# Nanobody mutants against archaeal ribosomal protein eL30

The target was the archaeal large ribosomal subunit protein eL30.

Target sequence: MNREDIRKELKKILNTGKVYYGVKQARKAIDRGEAKLIIVADNCPEKEEVQNWNIPKIMFDGDGIELGALCGKPFNVSVLTIVDEGEGRLLRMVK

Starting nanobody, numbered sequentially along the chain: QVQLVESGGGSVQAGGSLRLSCAASGSTSNINTMGWFRQAPGKEREGVAALIISTGSTYYANSVKGRFTVSLDNAKNTVYLQMNSLKPEDTALYYCAATLFVLFRGLRPREYNYWGQGTQVTVSA

In silico complex, binder last:
């Protein structure tokens, strides 16, 4: 799996699905049972916590600025929570 | 937590082969990626090979492609690095590493948080 494949699937998810940004929103989504997949930037300060979550989890091959840019955000994104993939198929690509 | 113990290092002449082993213990069912790294004196630790357990995908540094093979024995929770056609430039301390994340390629040390103590490989000209 490469950055181009992830970028394509993330665009589908962002356009047709539902996501949350940030570690606080990820914790809430996990507590509510909504989280399907976690994407974490390679420089995420909370990596130790995230790795122990019982949710499928991918480390993005880039920092939070790169992940933020993929999401169309002008800010750092350290944690991206996928709640609904919509037309995206990212979870199947890492199964 | 996860503990990693490497073995199989040693001295060999150029052109020879060695097989490294990395036995994982502890909470191993949650490991999603295992990798091999090496560090020669005066150099930075560099990625050698990685195996993504969930997909079976493998990745190699360009300098070892075609010569090294990473594999997994699920029953023994052990990852192997078969090193063939060894060169003096392969001389280094070799480390096993693991992470609970699925990784894209897995060749960057900062992507891993469980590390073994290392096993020395020395290749004589």
């Amino acid at each position: 799996m490469n950055r181009e494949d992830i970028r394509k699937e993330l665009k589908k998810i962002l356009n047709t699905g539902k996501v949350y940004y940030g570690v606080k929103q990820a914790r809430k989504a996990i507590d509510r049972g909504e989280a399907k997949l976690i994407i974490v930037a390679d420089n995420c300060p909370e990596k130790e916590e995230v790795q122990n979550w019982n949710i499928p989890k991918i480390m993005f091959d880039g920092d939070g600025i790169e992940l933020g840019a993929l999401c169309g955000k002008p800010f750092n994104v350290s944690v991206l929570t996928i709640v609904d993939e919509g037309e995206g198929r990212l979870l199947r690509m890492v199964k | 937590q996860v503990q990693l113990v490497e073995s199989g290092g040693g001295s060999v002449q150029a052109g020879g082969s060695l097989r490294l082993s990395c036995a994982a213990s502890g909470s191993t069912s949650n490991i999603n990626t295992m990798g091999w790294f090496r560090q020669a004196p005066g150099k930075e630790r560099e990625g050698v090979a990685a195996l993504i357990i969930s997909t079976g995908s493998t990745y190699y540094a360009n300098s070892v492609k075609g010569r090294f093979t990473v594999s997994l024995d699920n029953a023994k929770n052990t990852v192997y690095l078969q090193m063939n056609s060894l060169k003096p430039e392969d001389t280094a301390l070799y480390y096993c590493a693991a992470t609970l994340f699925v990784l894209f390629r897995g060749l960057r040390p900062r992507e891993y948080n469980y590390w073994g103590q290392g096993t020395q490989v020395t290749v004589s000209a």

Every structure and effect described here was computed, not measured.

## CDR2 and the central stretch of CDR3

The first mutant carried S54Y in the binder's CDR2, where the serine had hydrogen bonded to the backbone of target V94. Relative to the starting design, which served as the baseline, the predicted effect was negative. The mutant could not be placed reliably on the target. A tyrosine hydroxyl lies much farther from the main chain than a serine's, so it may have been unable to make the same bond.

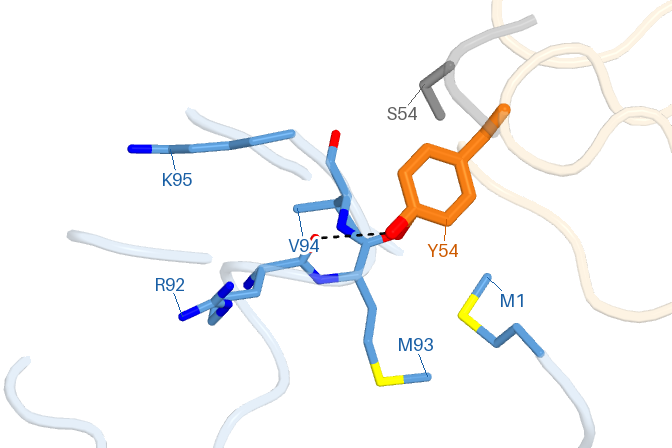
Binder S54Y near target M93, V94 and K95, with the old side chain in gray, the new one in orange and target residues in blue. Throughout, dashed lines are the polar contacts of just the one model drawn; the discussion ignores those that don't recur across predictions.

E111Y changed a CDR3 glutamate that had rested on target M59, close to the like charge of target D61. The predicted effect was neutral, and the baseline stayed. The tyrosine kept the M59 contact and both packed against and hydrogen bonded to target D42. Binder R105 gained a salt bridge to target D61, while binder Y59 lost its hydrogen bond to the backbone of target M1. These gains and losses may have cancelled.

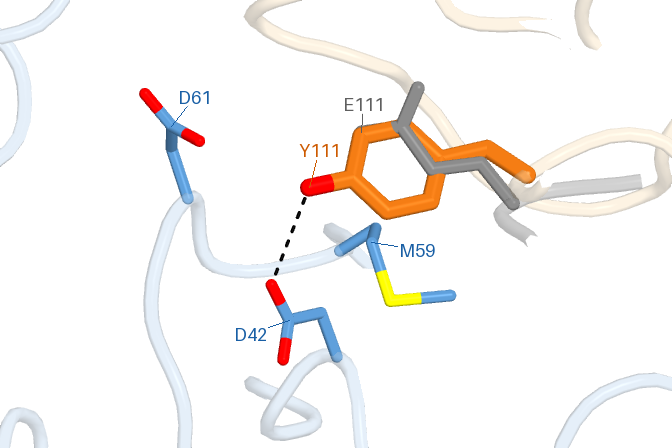
Binder E111Y with target D42, M59 and D61.

F101V shortened a CDR3 side chain that had nestled among target V40, V50, Q51, K57 and M59. The predicted effect was strongly negative, and no dependable binding mode emerged. Valine is hydrophobic too, but probably lacked the reach to fill the space between the target's helix and strands.

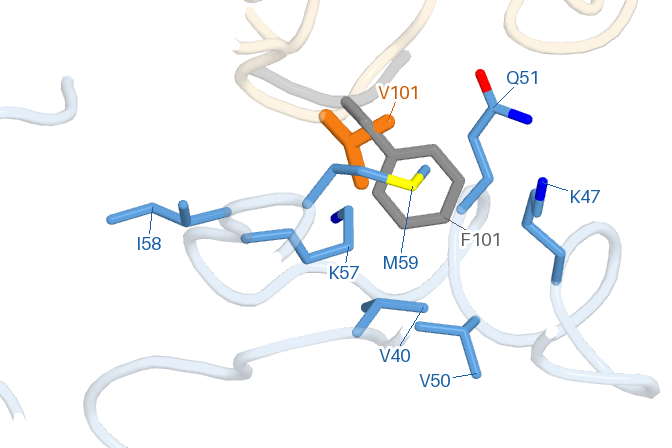
Binder F101V among target V40, V50, Q51, K57 and M59.

Two positions along, L103F replaced a leucine that had leaned on target M59. This had a large negative predicted effect and left the complex too uncertain to read contacts from. One possibility is that the ring crowded the neighboring binder V102, whose backbone paired with that of target K57 and M59.

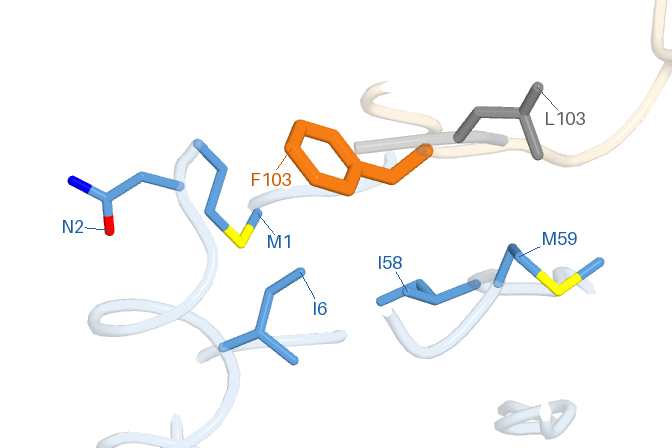
Binder L103F near target I58 and M59.

## The flanks of CDR3 and the target's termini

N113A trimmed an asparagine late in CDR3 that had only grazed target E48 and Q51. The predicted effect was positive, and this mutant became the baseline. Alanine kept just a faint contact with Q51, so the contacts did not explain the gain. Removing a polar group with no good partner may have helped.

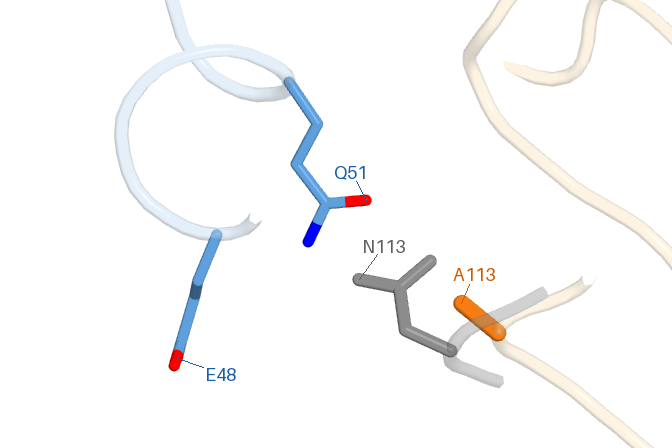
Binder N113A beside target E48 and Q51.

F104W enlarged a CDR3 ring that had lain against target R3, I6, I58, F60 and D61. Here the predicted effect was negative. Tryptophan added a contact with target N2 and a hydrogen bond to D61, but no longer packed against F60. The larger ring may have fitted less well, in a way the added bond could not repay.

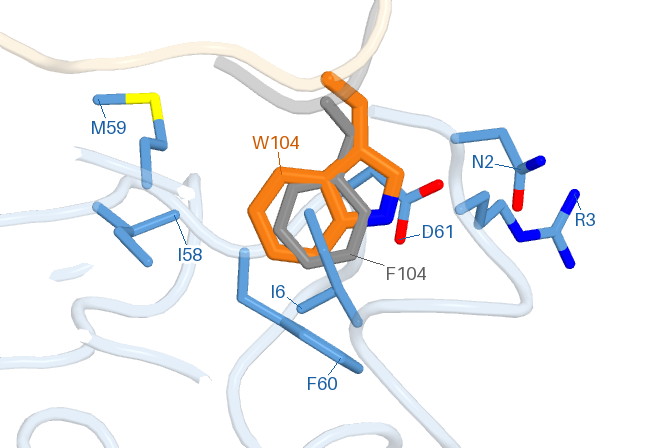
Binder F104W with target N2, R3, I6, I58, F60 and D61.

The next mutant combined S54Y, L100F and F101S. In the baseline, binder S54 brushed target V94 and K95, binder L100 rested on target Q51, and binder F101 filled the pocket by target V40 and V50. Together they had a strongly negative predicted effect, with no reliable placement of the binder. Losing the F101 ring was a plausible cause, but S54Y had also been unfavorable alone, and the share of L100F was unknown.

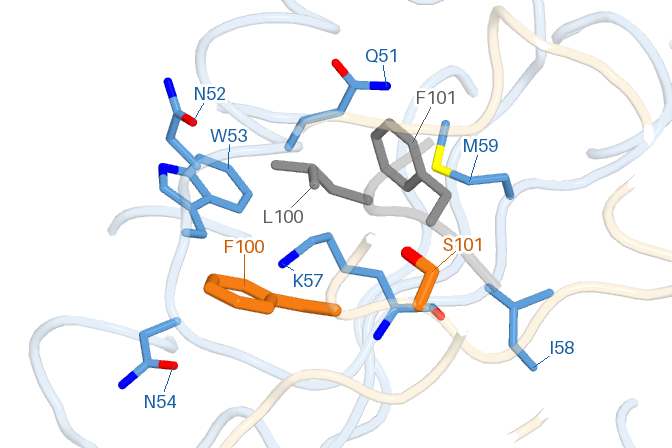
Binder F101S and L100F near target Q51, K57, I58 and M59.

In CDR2, Y59W replaced the tyrosine that had hydrogen bonded to the backbone of target M1. The predicted effect was sharply negative. Tryptophan found no lasting contact, although binder R105 gained a salt bridge to target D61. The same hydrogen bond had vanished in the E111Y mutant at no net cost, so the bulk of the indole may have mattered more than the lost bond.

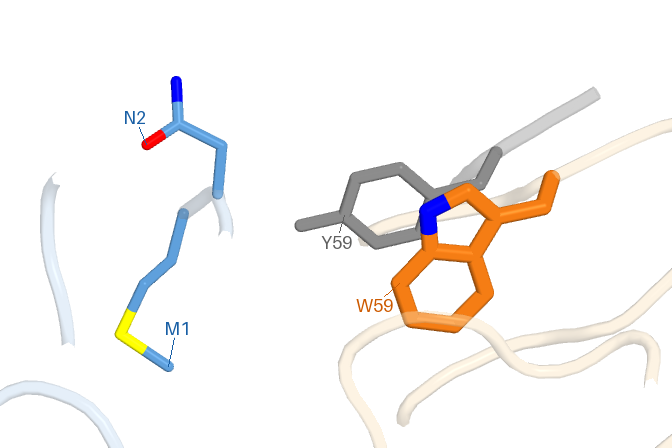
Binder Y59W near target M1 and N2.

## Around target Q51 and V94

L100N put an amide in place of the CDR3 leucine that had simply packed against target Q51. With a positive predicted effect, it joined N113A in the baseline. The asparagine kept the packing and formed hydrogen bonds with Q51 involving both side chains and backbones. Binder T99 also gained a hydrogen bond to Q51, and binder F101 reached target I58. An amide can both donate and accept hydrogen bonds, which probably made it a better partner for glutamine than leucine had been.

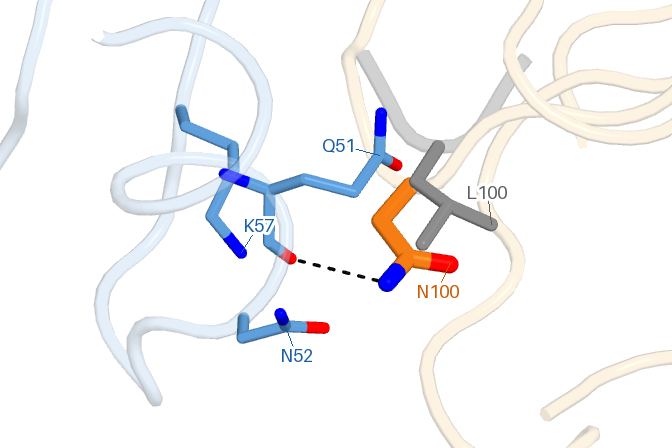
Binder L100N with target Q51, N52 and K57.

S54R, Y59S and R110F were then made together. Binder S54 and Y59 had hydrogen bonded to the backbones of target V94 and M1, respectively, and binder R110 in CDR3 had formed a salt bridge with target D42. The predicted effect was negligible, and none was kept. The new arginine lay against target K95, the serine had no stable contact, and the phenylalanine packed on D42. The original polar bonds therefore seemed dispensable in this combination, though opposing effects could have been hidden.

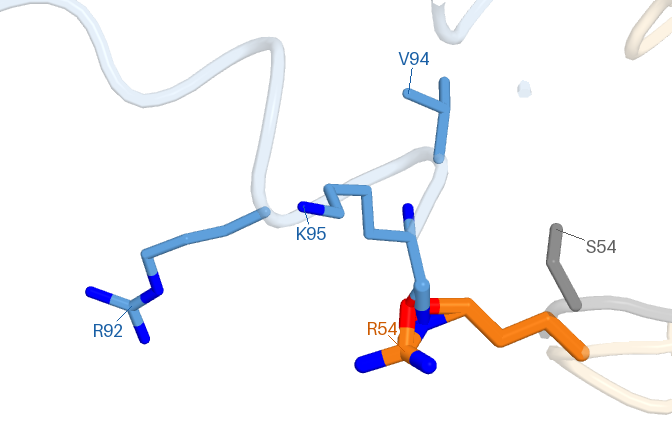
Binder S54R near target R92, V94 and K95.

S54T added a methyl group to the binder serine that bonded to the backbone of target V94. The predicted effect came out negative. Threonine retained a hydroxyl but lost the bond and only skimmed V94. Its branch close to the main chain may have turned the hydroxyl away.

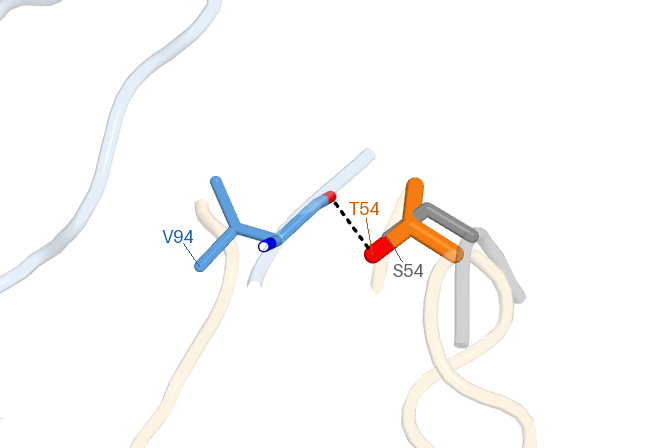
Binder S54T beside target V94.

T99I removed the CDR3 hydroxyl that now hydrogen bonded to target Q51. Its predicted effect was negative and large. Isoleucine made only glancing contact with target Q51 and M59, and binder N100 lost part of its own hydrogen bonding to Q51. Binder F101 picked up a contact with target K47. The spread of the loss suggested that T99 and N100 held the glutamine cooperatively.

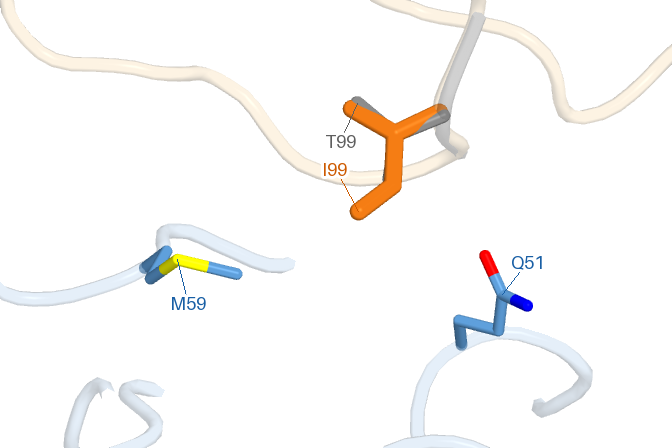
Binder T99I with target Q51 and M59.

F101M exchanged the binder's ring, then touching target V40, V50, Q51, K57, I58 and M59, for a flexible chain. A strongly negative predicted effect followed. Methionine still reached V40, V50, Q51 and M59 but lost K57 and I58, and binder F104 slipped off target R3. Taken with F101V, this suggested that the pocket needed the breadth and rigidity of the ring as well as its hydrophobicity.

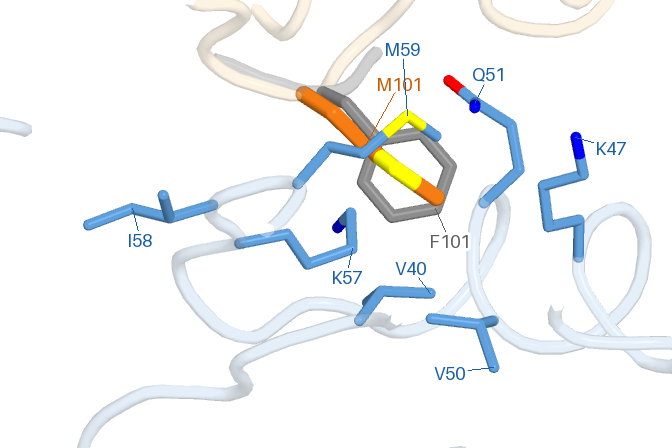
Binder F101M among target V40, V50, Q51, K57, I58 and M59.

## The target's acidic patch and the Q51 side

Another mutant combined T58K, F104V and E111D. Binder T58 in CDR2 had made no persistent contact, and binder F104 had spread over target M1, N2, R3, I6, I58, F60 and D61. Binder E111 had rested on target M59 near D61. The combined predicted effect was positive, and all three mutations entered the baseline.

The lysine stayed clear of the target, and the valine touched only R3, I6 and D61. The aspartate kept the M59 contact, with target D42 now its like-charged neighbor. Binder R105 gained a salt bridge to D42 and packed against D61, and binder S54 settled against target V94. Meanwhile binder F101 lost its packing on target I58, as did binder R108 on D42. The shorter side chains may have let R105 sit better on the acidic patch, but no single mutation could be credited.

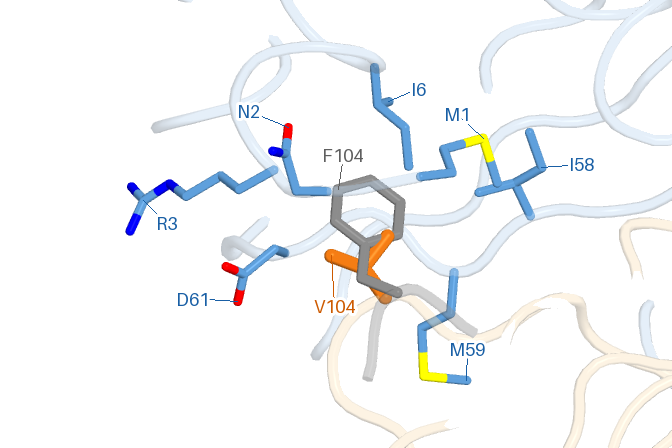
Binder F104V near target R3, I6, I58 and D61.

N100H replaced the binder asparagine that was hydrogen bonded to target Q51. The predicted effect was negative. Histidine packed against Q51 without bonding to it, and binder T99 lost its bond as well, while binder F101 gained a contact with target K47. Polarity alone seemed insufficient, probably because the ring could not reproduce the amide's geometry.

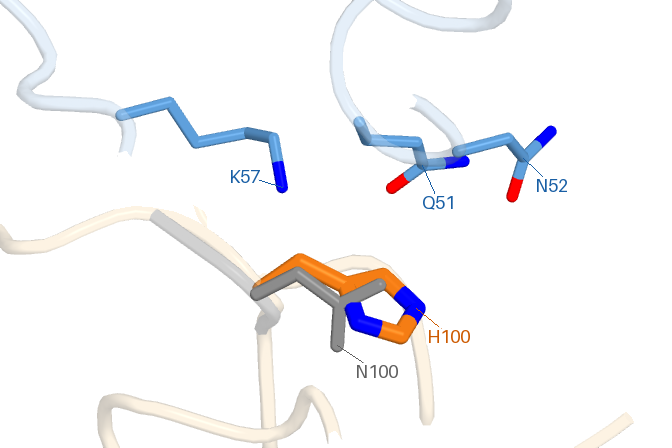
Binder N100H with target Q51, N52 and K57.

T99L also changed a partner of target Q51, the hydrogen-bonding binder threonine. This gave a heavily negative predicted effect. Leucine lay only loosely against target Q51 and M59, binder N100 lost a bond to Q51, and binder S54 no longer packed on target V94. Binder Y114 gained packing and a hydrogen bond with Q51, evidently without making up the loss. As with isoleucine, the missing hydroxyl and the extra bulk were both possible causes.

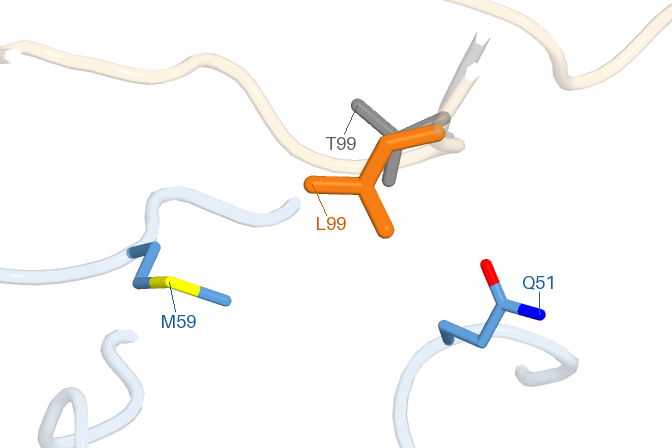
Binder T99L with target Q51 and M59.

N100Y, D111V and Y114S came together in CDR3. Binder N100 had hydrogen bonded to target Q51, binder D111 had rested on target M59 near D42, and binder Y114 had lightly touched target Q51 and N52. The predicted effect was strongly negative. The new tyrosine merely packed on Q51, the valine kept M59, and the serine had no lasting contact. Binder T99 lost its bond to Q51 and binder R105 its salt bridge to D42, although binder R108 gained one to target D61. Disruption around Q51 was a likely contributor, as with N100H, but the mutations could not be separated.

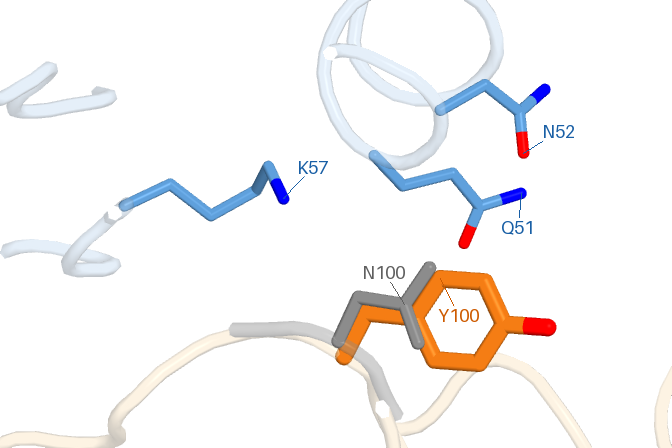
Binder N100Y with target Q51, N52 and K57.

## The complex as a whole

The best design carried T58K, L100N, F104V, E111D and N113A. Its interface was modelled with confidence, and the predicted effect relative to the start was strongly positive.

Final nanobody: QVQLVESGGGSVQAGGSLRLSCAASGSTSNINTMGWFRQAPGKEREGVAALIISTGSKYYANSVKGRFTVSLDNAKNTVYLQMNSLKPEDTALYYCAATNFVLVRGLRPRDYAYWGQGTQVTVSA

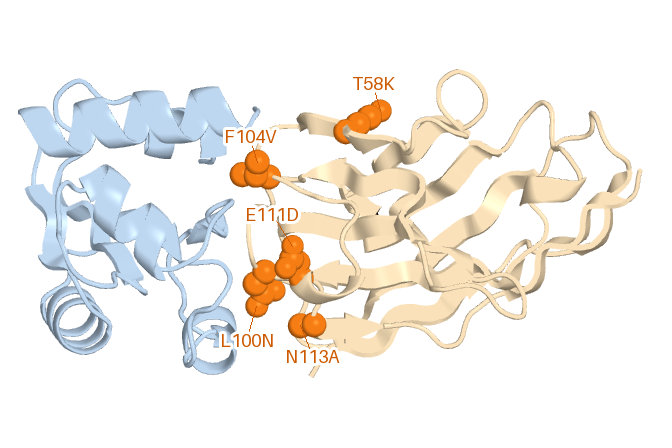
The final complex, with the target in pale blue, the binder in pale orange and the side chains that differ from the start as orange spheres.

The predictions favored an interface carried by binder residues 99 to 103. Target Q51 was best met by compact hydrogen-bonding side chains, threonine at 99 and asparagine at 100. Phenylalanine at 101 filled the pocket formed by target V40, V50, Q51, K57 and M59. Binder V102, never mutated, paired its backbone with the target strand at K57 and M59, and leucine at 103 covered M59.

Around this core, binder R105, R108 and R110 formed salt bridges with target D42, and R105 also with D61, although R110 could be replaced in one combination. Small side chains were compatible with the best predictions at binder positions 104 and 113. In CDR2, binder S54 bonded to the backbone of target V94, and binder S57 and Y59 to that of target M1, though S54 and Y59 were also replaceable in that same combination.

The predictions disfavored larger aliphatic side chains at binder position 99, rings at 100, loss of the ring at 101, phenylalanine at 103, tryptophan at 59 or 104, and tyrosine or threonine at 54.